Target, a GrlR family regulatory protein from Bradyrhizobium: MKNGLYSIHIHMLDGVKGRDSGVLILRDGVLLGGGPYFWSRGSYKCGNGTWKGELATNQHTRFADSFVRPLFGGEEATCGFSGTYRDDEAEVFGTVLVAGHRSLSFRATLKWLAEI

Starting nanobody (VHH): QVQLVESGGGLVQAGGSLRLSCAASGLTFSDYITAWFRRAPGKEREFVAAISALLGFTYYADSVKGRFTISRDHAKNTVSLQMNSLRPEDTAVYYCAANDDFFLDLYNSADQYDYWGQGTRVTVSA

In silico complex, binder last:
């Protein structure tokens, strides 16, 4: 999986409504990124077209009250993920643990945008 | 071939402390989620604590939170469980278990762990 700046598009699963998008830097097993409301930091391993990783994420910007999701109440969430990559694209599935016990499943797609 | 070997069990009085250790051969703990489970006489295995492979996130059963600490030493390739303020209810055989880091959301399910140690016995006397 090549180093670079990636776009990410996230879809929540298990009947939870939610979509999000953002950018990630992937470099030598380090993951850093975020979107309009959340930041993420993590680590990943890859080989033979598969990859897996872990990340922590938290809110950096408060939602308007009418759009508050149950995901985060200002606490850090943890995530494990796995998926595939080929060329400039990747796909992942993962789960986010909120407060160490509430699991929310997601699917995301990544596209390589630029060298870093 | 993966092997997990627990050590550090023994007899201790209530209020005392023990430190369990799990040493691995055939795997590197930085590639695996690792957990401690325990089995008291006449009971099923219950989750105690877990540590994630890459970033070292820790998870605890409510019954041990604040008293037990899971930790990892990458140089020695060991995972440890520091058990403080021990109670008679903590009497059990303690098992080290490991799996690839694929199952963070199921960290407390014994069925998700492929590799198990033989166990080390902890007895807490009143």
């Amino acid at each position: 999986m090549k180093n670079g700046l990636y776009s990410i598009h996230i879809h929540m699963l298990d009947g939870v409504k939610g979509r999000d998008s953002g950018v990630l830097i992937l470099r030598d097993g380090v993951l850093l990124g975020g979107g309009p409301y959340f930041w993420s930091r993590g680590s990943y391993k890859c080989g033979n077209g598969t990859w897996k990783g872990e990340l922590a994420t938290n809110q950096h910007t408060r939602f308007a009250d009418s759009f508050v999701r149950p995901l985060f109440g200002g606490e850090e969430a943890t995530c494990g993920f796995s998926g595939t990559y080929r060329d400039d694209e990747a796909e992942v599935f993962g789960t986010v643990l909120v407060a160490g016990h509430r699991s929310l499943s997601f699917r995301a797609t990544l596209k390589w945008l630029a060298e870093i | 071939q993966v092997q997990l070997v627990e050590s550090g069990g023994g007899l201790v009085q209530a209020g005392g402390s023990l430190r369990l250790s799990c040493a691995a051969s055939g795997l590197t703990f930085s590639d695996y989620i690792t957990a401690w489970f325990r089995r008291a006489p006449g009971k099923e295995r219950e989750f105690v604590a877990a540590i994630s492979a890459l970033l070292g996130f820790t998870y605890y059963a409510d019954s041990v939170k604040g008293r037990f600490t899971i930790s990892r030493d990458h140089a020695k390739n060991t995972v440890s469980l520091q058990m403080n303020s021990l109670r008679p209810e903590d009497t059990a055989v303690y098992y080290c278990a490991a799996n690839d880091d694929f199952f963070l959301d199921l960290y407390n399910s014994a069925d998700q762990y492929d590799y198990w140690g033989q166990g080390t016995r902890v007895t807490v006397s009143a």

The site lay mostly on the target's β-strands. Binder CDR2 gathered around target E54, hydrogen bonding to it through S52 and backbone contacts at A53, L54 and L55. Binder D31 and D101 formed salt bridges with target K45 and K52, respectively, while binder Y59 and Y107 rested against target L97. Numbering is sequential along each chain and follows no antibody scheme.

All structures and binding effects here were computed, and none of these nanobodies was made or assayed. Each mutant was built from, and compared with, the best design so far, called the parent sequence.

## Mutant 1: L55N, D101H, D105Y

Predicted affinity decreased sharply with L55N, D101H and D105Y. In the parent sequence, binder L55 lay against target G42, S43, E54 and L55, binder D101 paired with target K52, and binder D105 touched target T95. Losing a hydrophobic side chain and a charge pair may explain the drop, but the mutant could not be placed reliably, so its contacts were unknown.

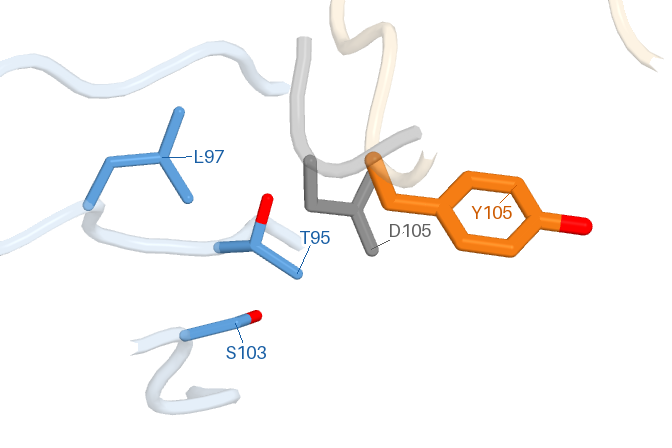
D105Y overlaid on the parent pose near target T95, L97 and S103, with the old side chain gray, the new one orange and target residues blue. Each close-up shows one of several predicted models, with close polar atoms joined by dashes; some don't hold up in repeat predictions, and the text doesn't count them.

## Mutant 2: L54I, F102L, Y107N

L54I, F102L and Y107N were predicted to be very harmful together. Binder L54 had fitted against target S43, K45, G53 and E54, while binder F102 had no stable contact. Binder Y107 had covered target L97 and hydrogen bonded to the target G100 backbone, and asparagine was probably too short to do both. No dependable pose emerged.

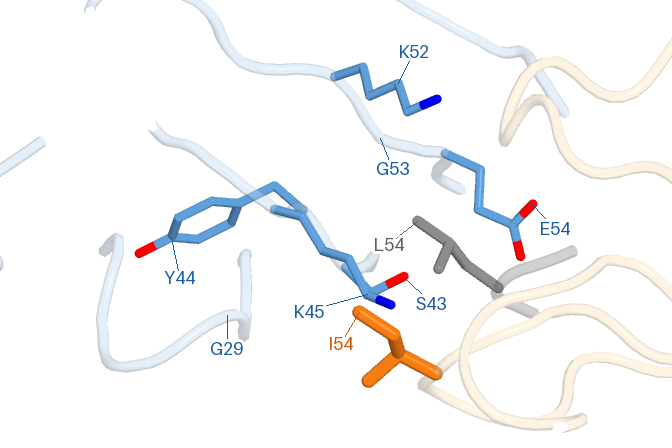
L54I beside target S43, K45, G53 and E54.

## Mutant 3: L54V, Y59W, D105Q

The predicted effect of L54V, Y59W and D105Q was strongly negative, and the binding geometry was uncertain. Tryptophan lacks the hydroxyl that likely supplied binder Y59's hydrogen bond to target T78. Valine, shorter than leucine and branched nearer the backbone, may also have filled the space at binder position 54 poorly.

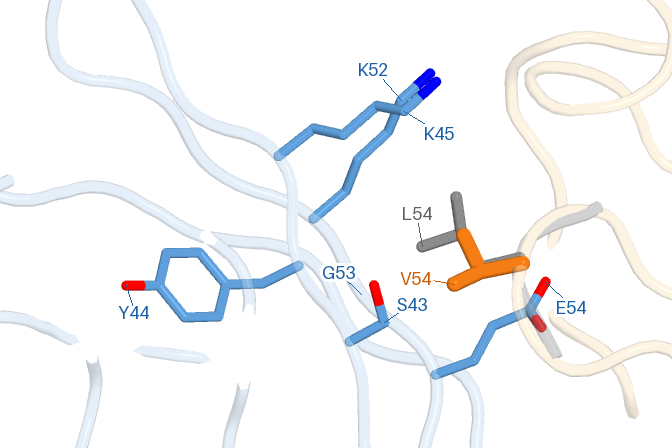
L54V superimposed on the parent pose, with target S43, K45 and E54.

## Mutant 4: S30P, L54N, D105S

Combining S30P, L54N and D105S greatly decreased predicted affinity and left the new contacts unresolved. Binder S30 had only grazed target K45, although proline could have reshaped CDR1. A polar amide replacing binder L54 plausibly weakened packing along target S43 and K45.

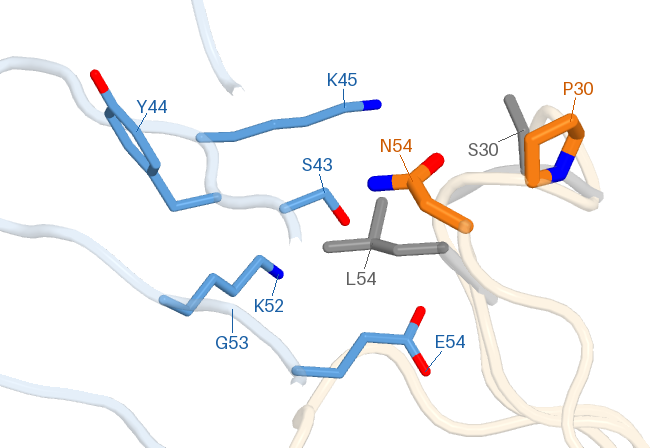
L54N and S30P near target S43, K45 and E54.

## Mutant 5: D31E, F57Y, D105T

D31E, F57Y and D105T had a large negative predicted effect, with no trustworthy pose. Glutamate kept the charge facing target K45 but lengthened its reach. Tyrosine added a hydroxyl where binder F57 had leaned on target L55, A56 and T78. Even such conservative substitutions may disturb a close fit, though their effects could not be separated from that of D105T.

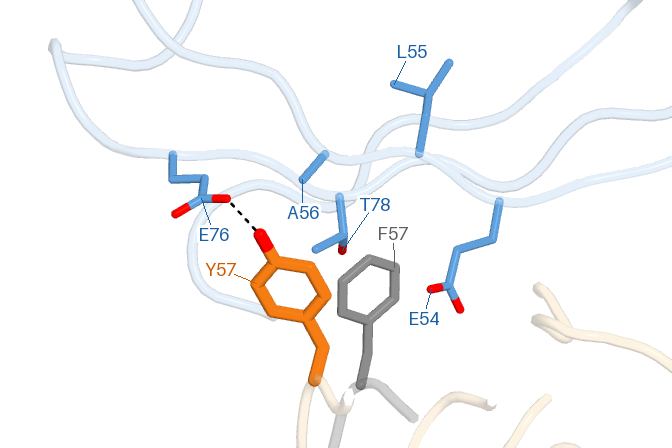
F57Y next to target L55, A56 and T78.

## Mutant 6: D31Q, Y59V

The pair D31Q and Y59V was predicted to be severely harmful. Neutral glutamine could not preserve the salt bridge to target K45, and valine had neither a hydroxyl for target T78 nor a broad ring for target L97. Either loss might account for the absence of a well-defined complex.

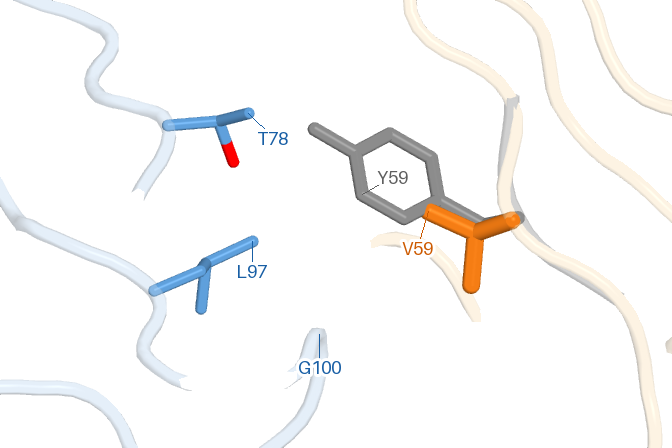
Y59V placed on the parent pose, with target T78, L97 and G100.

## Mutant 7: S52G, L54S, L55R

With S52G, L54S and L55R, predicted affinity decreased steeply. All three parent residues had hydrogen bonded to target E54. The mutant's placement was unclear, but removing a hydroxyl and both leucines probably loosened CDR2. Any attraction between the arginine and target E54 appeared insufficient to compensate.

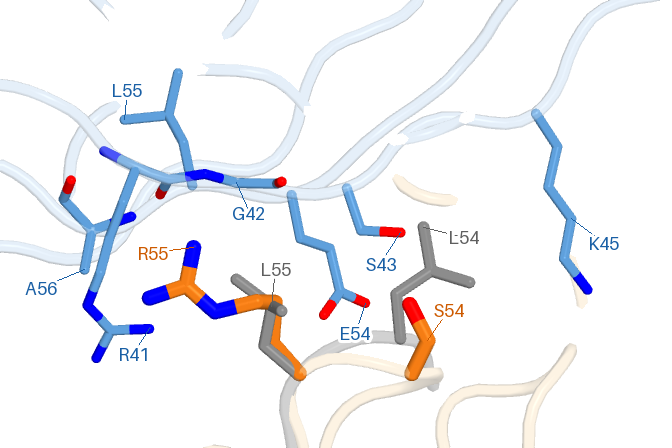
L54S and L55R overlaid on the parent pose around target G42, S43, K45 and E54.

## Mutant 8: Y59I, F102I, Y107F

Y59I, F102I and Y107F brought a large decrease in predicted affinity, and no convincing pose was found. Both tyrosine replacements remained hydrophobic enough for target L97, but their side chains could not hydrogen bond to target T78 or G100. This suggested that the hydroxyls mattered, although neither was removed in isolation.

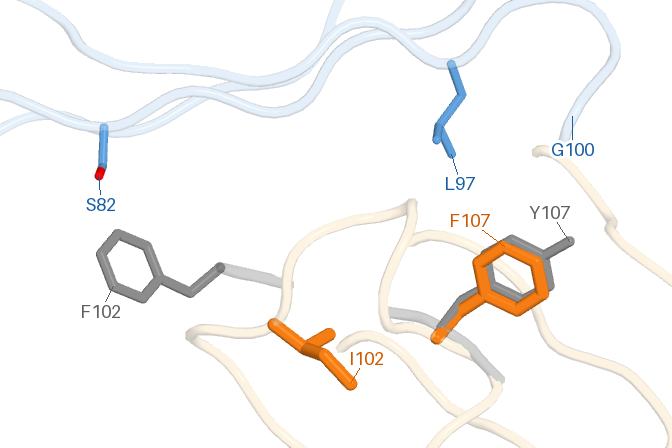
Y107F and F102I set on the parent pose, with target S82, L97 and G100.

## Mutant 9: D31W, S52T, D101S

For D31W, S52T and D101S, the predicted effect was strongly negative. The acidic partners of target K45 and K52 both disappeared, and threonine added a methyl group where serine had met target E54. Lost charge pairing was a reasonable explanation, though there was no reliable structure to support it.

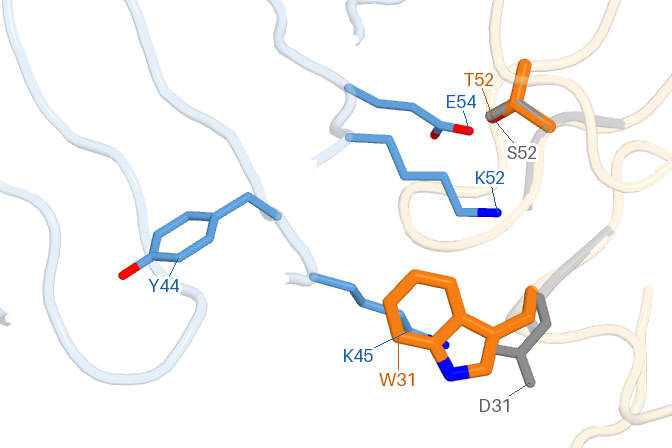
D31W and S52T superimposed on the parent pose near target K45, K52 and E54.

## Mutant 10: L104G, D105P, Y107F

L104G, D105P and Y107F were predicted to be highly harmful. Binder L104 had contacted target C79 and G80, with binder D105 against target T95. Flexible glycine beside rigid proline may have distorted CDR3, while phenylalanine lacked the hydroxyl for target G100. The pose was uncertain, and the starting design remained the parent sequence.

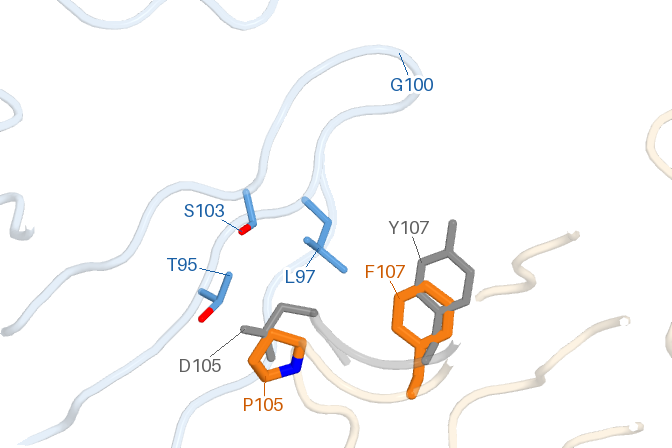
Y107F and D105P beside target T95, L97 and G100.

## Mutant 11: L104S, S109R

Predicted affinity increased with L104S and S109R. Binder position 104 gave up its packing against target C79 and G80, and the serine only brushed target L97. Binder position 109 had no persistent contact before or after. Binder D105 gained packing against target L97, so the loop may have settled differently, but the contacts did not clearly explain the gain. Both substitutions were carried into the new parent sequence.

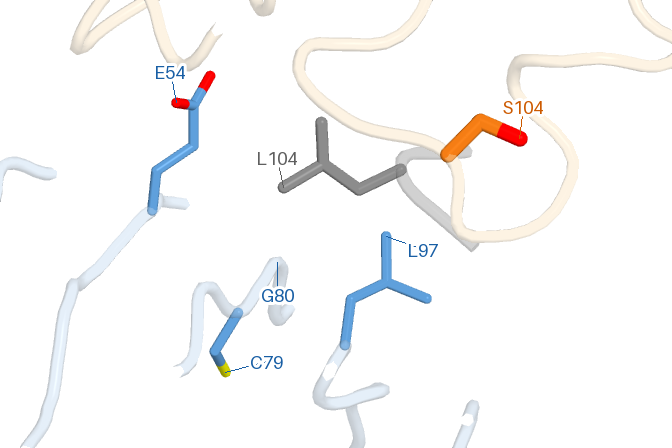
L104S among target E54, C79, G80 and L97.

## Mutant 12: I33P, F102W

I33P with F102W greatly decreased predicted affinity and gave no credible pose. In the updated parent sequence, binder F102 lay against target K45, K52 and E54, where a larger ring might have needed the loop to adjust. Binder I33 had no lasting target contact, but proline removes a backbone hydrogen bond donor and could have disturbed the nanobody itself.

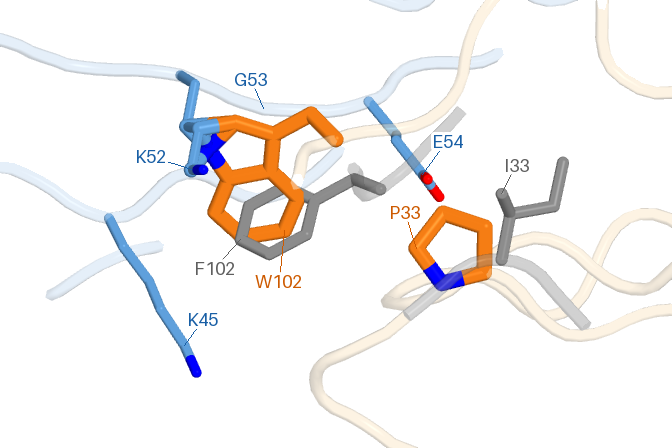
F102W and I33P, with target K45, K52, G53 and E54.

## Mutant 13: F102Q, F103Q, Y107Q

The predicted effect of F102Q, F103Q and Y107Q was large and negative. Binder F103 had nestled against target E54, T78, C79, G80 and L97, alongside the surfaces covered by binder F102 and Y107. Exchanging these rings for flexible polar chains probably removed much of CDR3's packing, although the new contacts could not be established.

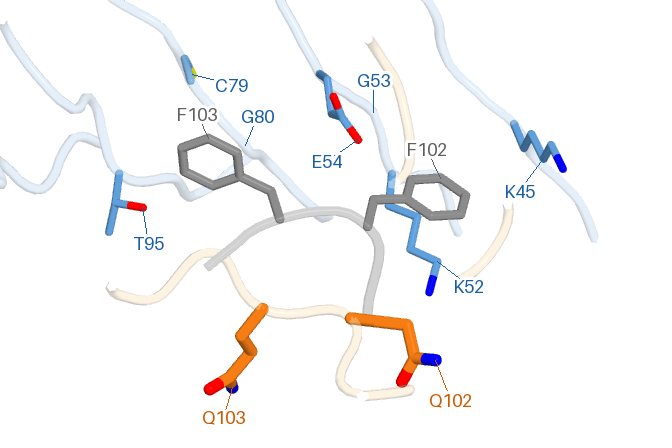
F102Q and F103Q placed on the parent pose near target K52, E54, C79 and G80.

## Mutant 14: F102W, F103N

Together, F102W and F103N were predicted to be very harmful, and the complex was poorly defined. Asparagine likely surrendered binder F103's packing around target C79 and G80, and in this background the tryptophan apparently did not make up for it. The parent sequence stayed unchanged.

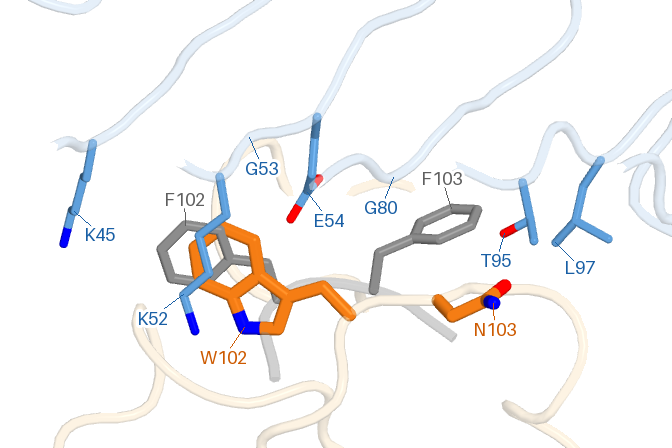
F103N and F102W overlaid on the parent pose, with target K52, E54, G80 and T95.

## Mutant 15: N99R, F102W, F103N

N99R, F102W and F103N had a strongly positive predicted effect, and all three were kept. Binder W102 retained packing against target K45, K52 and E54 and extended it to G53. It also made a backbone-to-backbone hydrogen bond with target F81 and a backbone hydrogen bond to target S82. Binder N103 left the phenylalanine's former partners to lie against target F93 and G94, hydrogen bonding to both backbone and side chain of target T95.

Elsewhere, binder D100 gained a salt bridge and a backbone hydrogen bond with target K52, and binder S30 a backbone hydrogen bond with target K45. Packing was lost between binder L54 and target E54, between the two chains' L55 residues, and between binder D105 and target L97.

Only N99R distinguished this mutant from mutant 14, so it was decisive in this background. Yet neither asparagine nor arginine there made steady contact with the target. The arginine may have acted indirectly, favoring a CDR3 shape that suited W102 and N103. It was never tried without them.

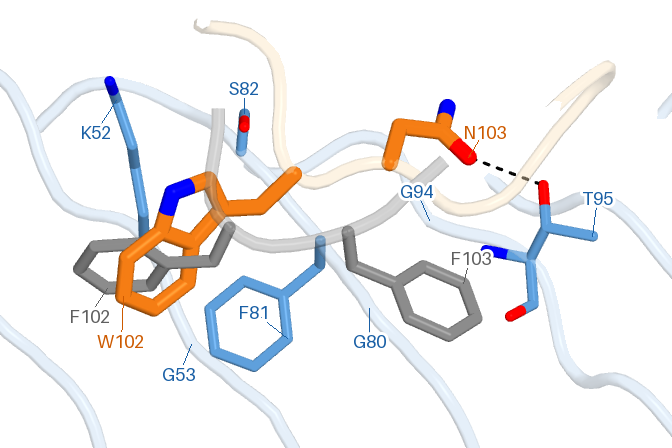
F103N and F102W, with the old binder laid onto the new pose near target K52, F81, S82, G94 and T95.

## The resulting design

Mutant 15 was the best design overall, with predicted affinity far above the start and a confidently modelled interface. It carried N99R, F102W, F103N, L104S and S109R.

Final sequence: QVQLVESGGGLVQAGGSLRLSCAASGLTFSDYITAWFRRAPGKEREFVAAISALLGFTYYADSVKGRFTISRDHAKNTVSLQMNSLRPEDTAVYYCAARDDWNSDLYNRADQYDYWGQGTRVTVSA

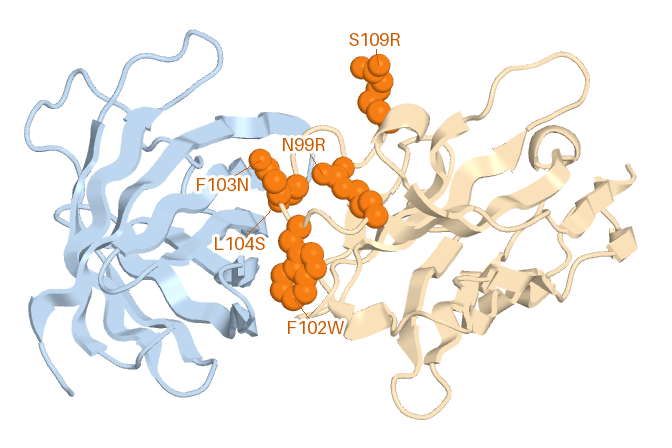
The whole final complex, with the target pale blue, the binder pale orange and side chains that differ from the start as orange spheres.

## What this target wants from a binder

The predictions favored keeping the original CDR1 and CDR2: acidic D31 for target K45, small polar S52 and leucines at 54 and 55 around target E54, and aromatic F57 over target L55, A56 and T78. They also favored tyrosines at binder 59 and 107 against target L97. Every mutant that altered these positions lost predicted affinity, although always with several substitutions at once.

In CDR3, the predictions favored a large aromatic residue followed by small polar ones that hydrogen bond to the target's strands. Binder W102 engaged target F81 and S82, N103 engaged target T95, and S104 paired its backbone with target G80. Acidic binder D100 took over target K52, leaving binder D101 to hydrogen bond with target S82. Binder D105 contacted target T95 but sat near the like-charged target D14, a possible liability.

The predictions argued against shrinking the CDR2 leucines, removing the acidic partners of the target lysines, dropping the tyrosine hydroxyls or introducing loop prolines. They favored the binder's W102 and N103 pair only when R99 accompanied it.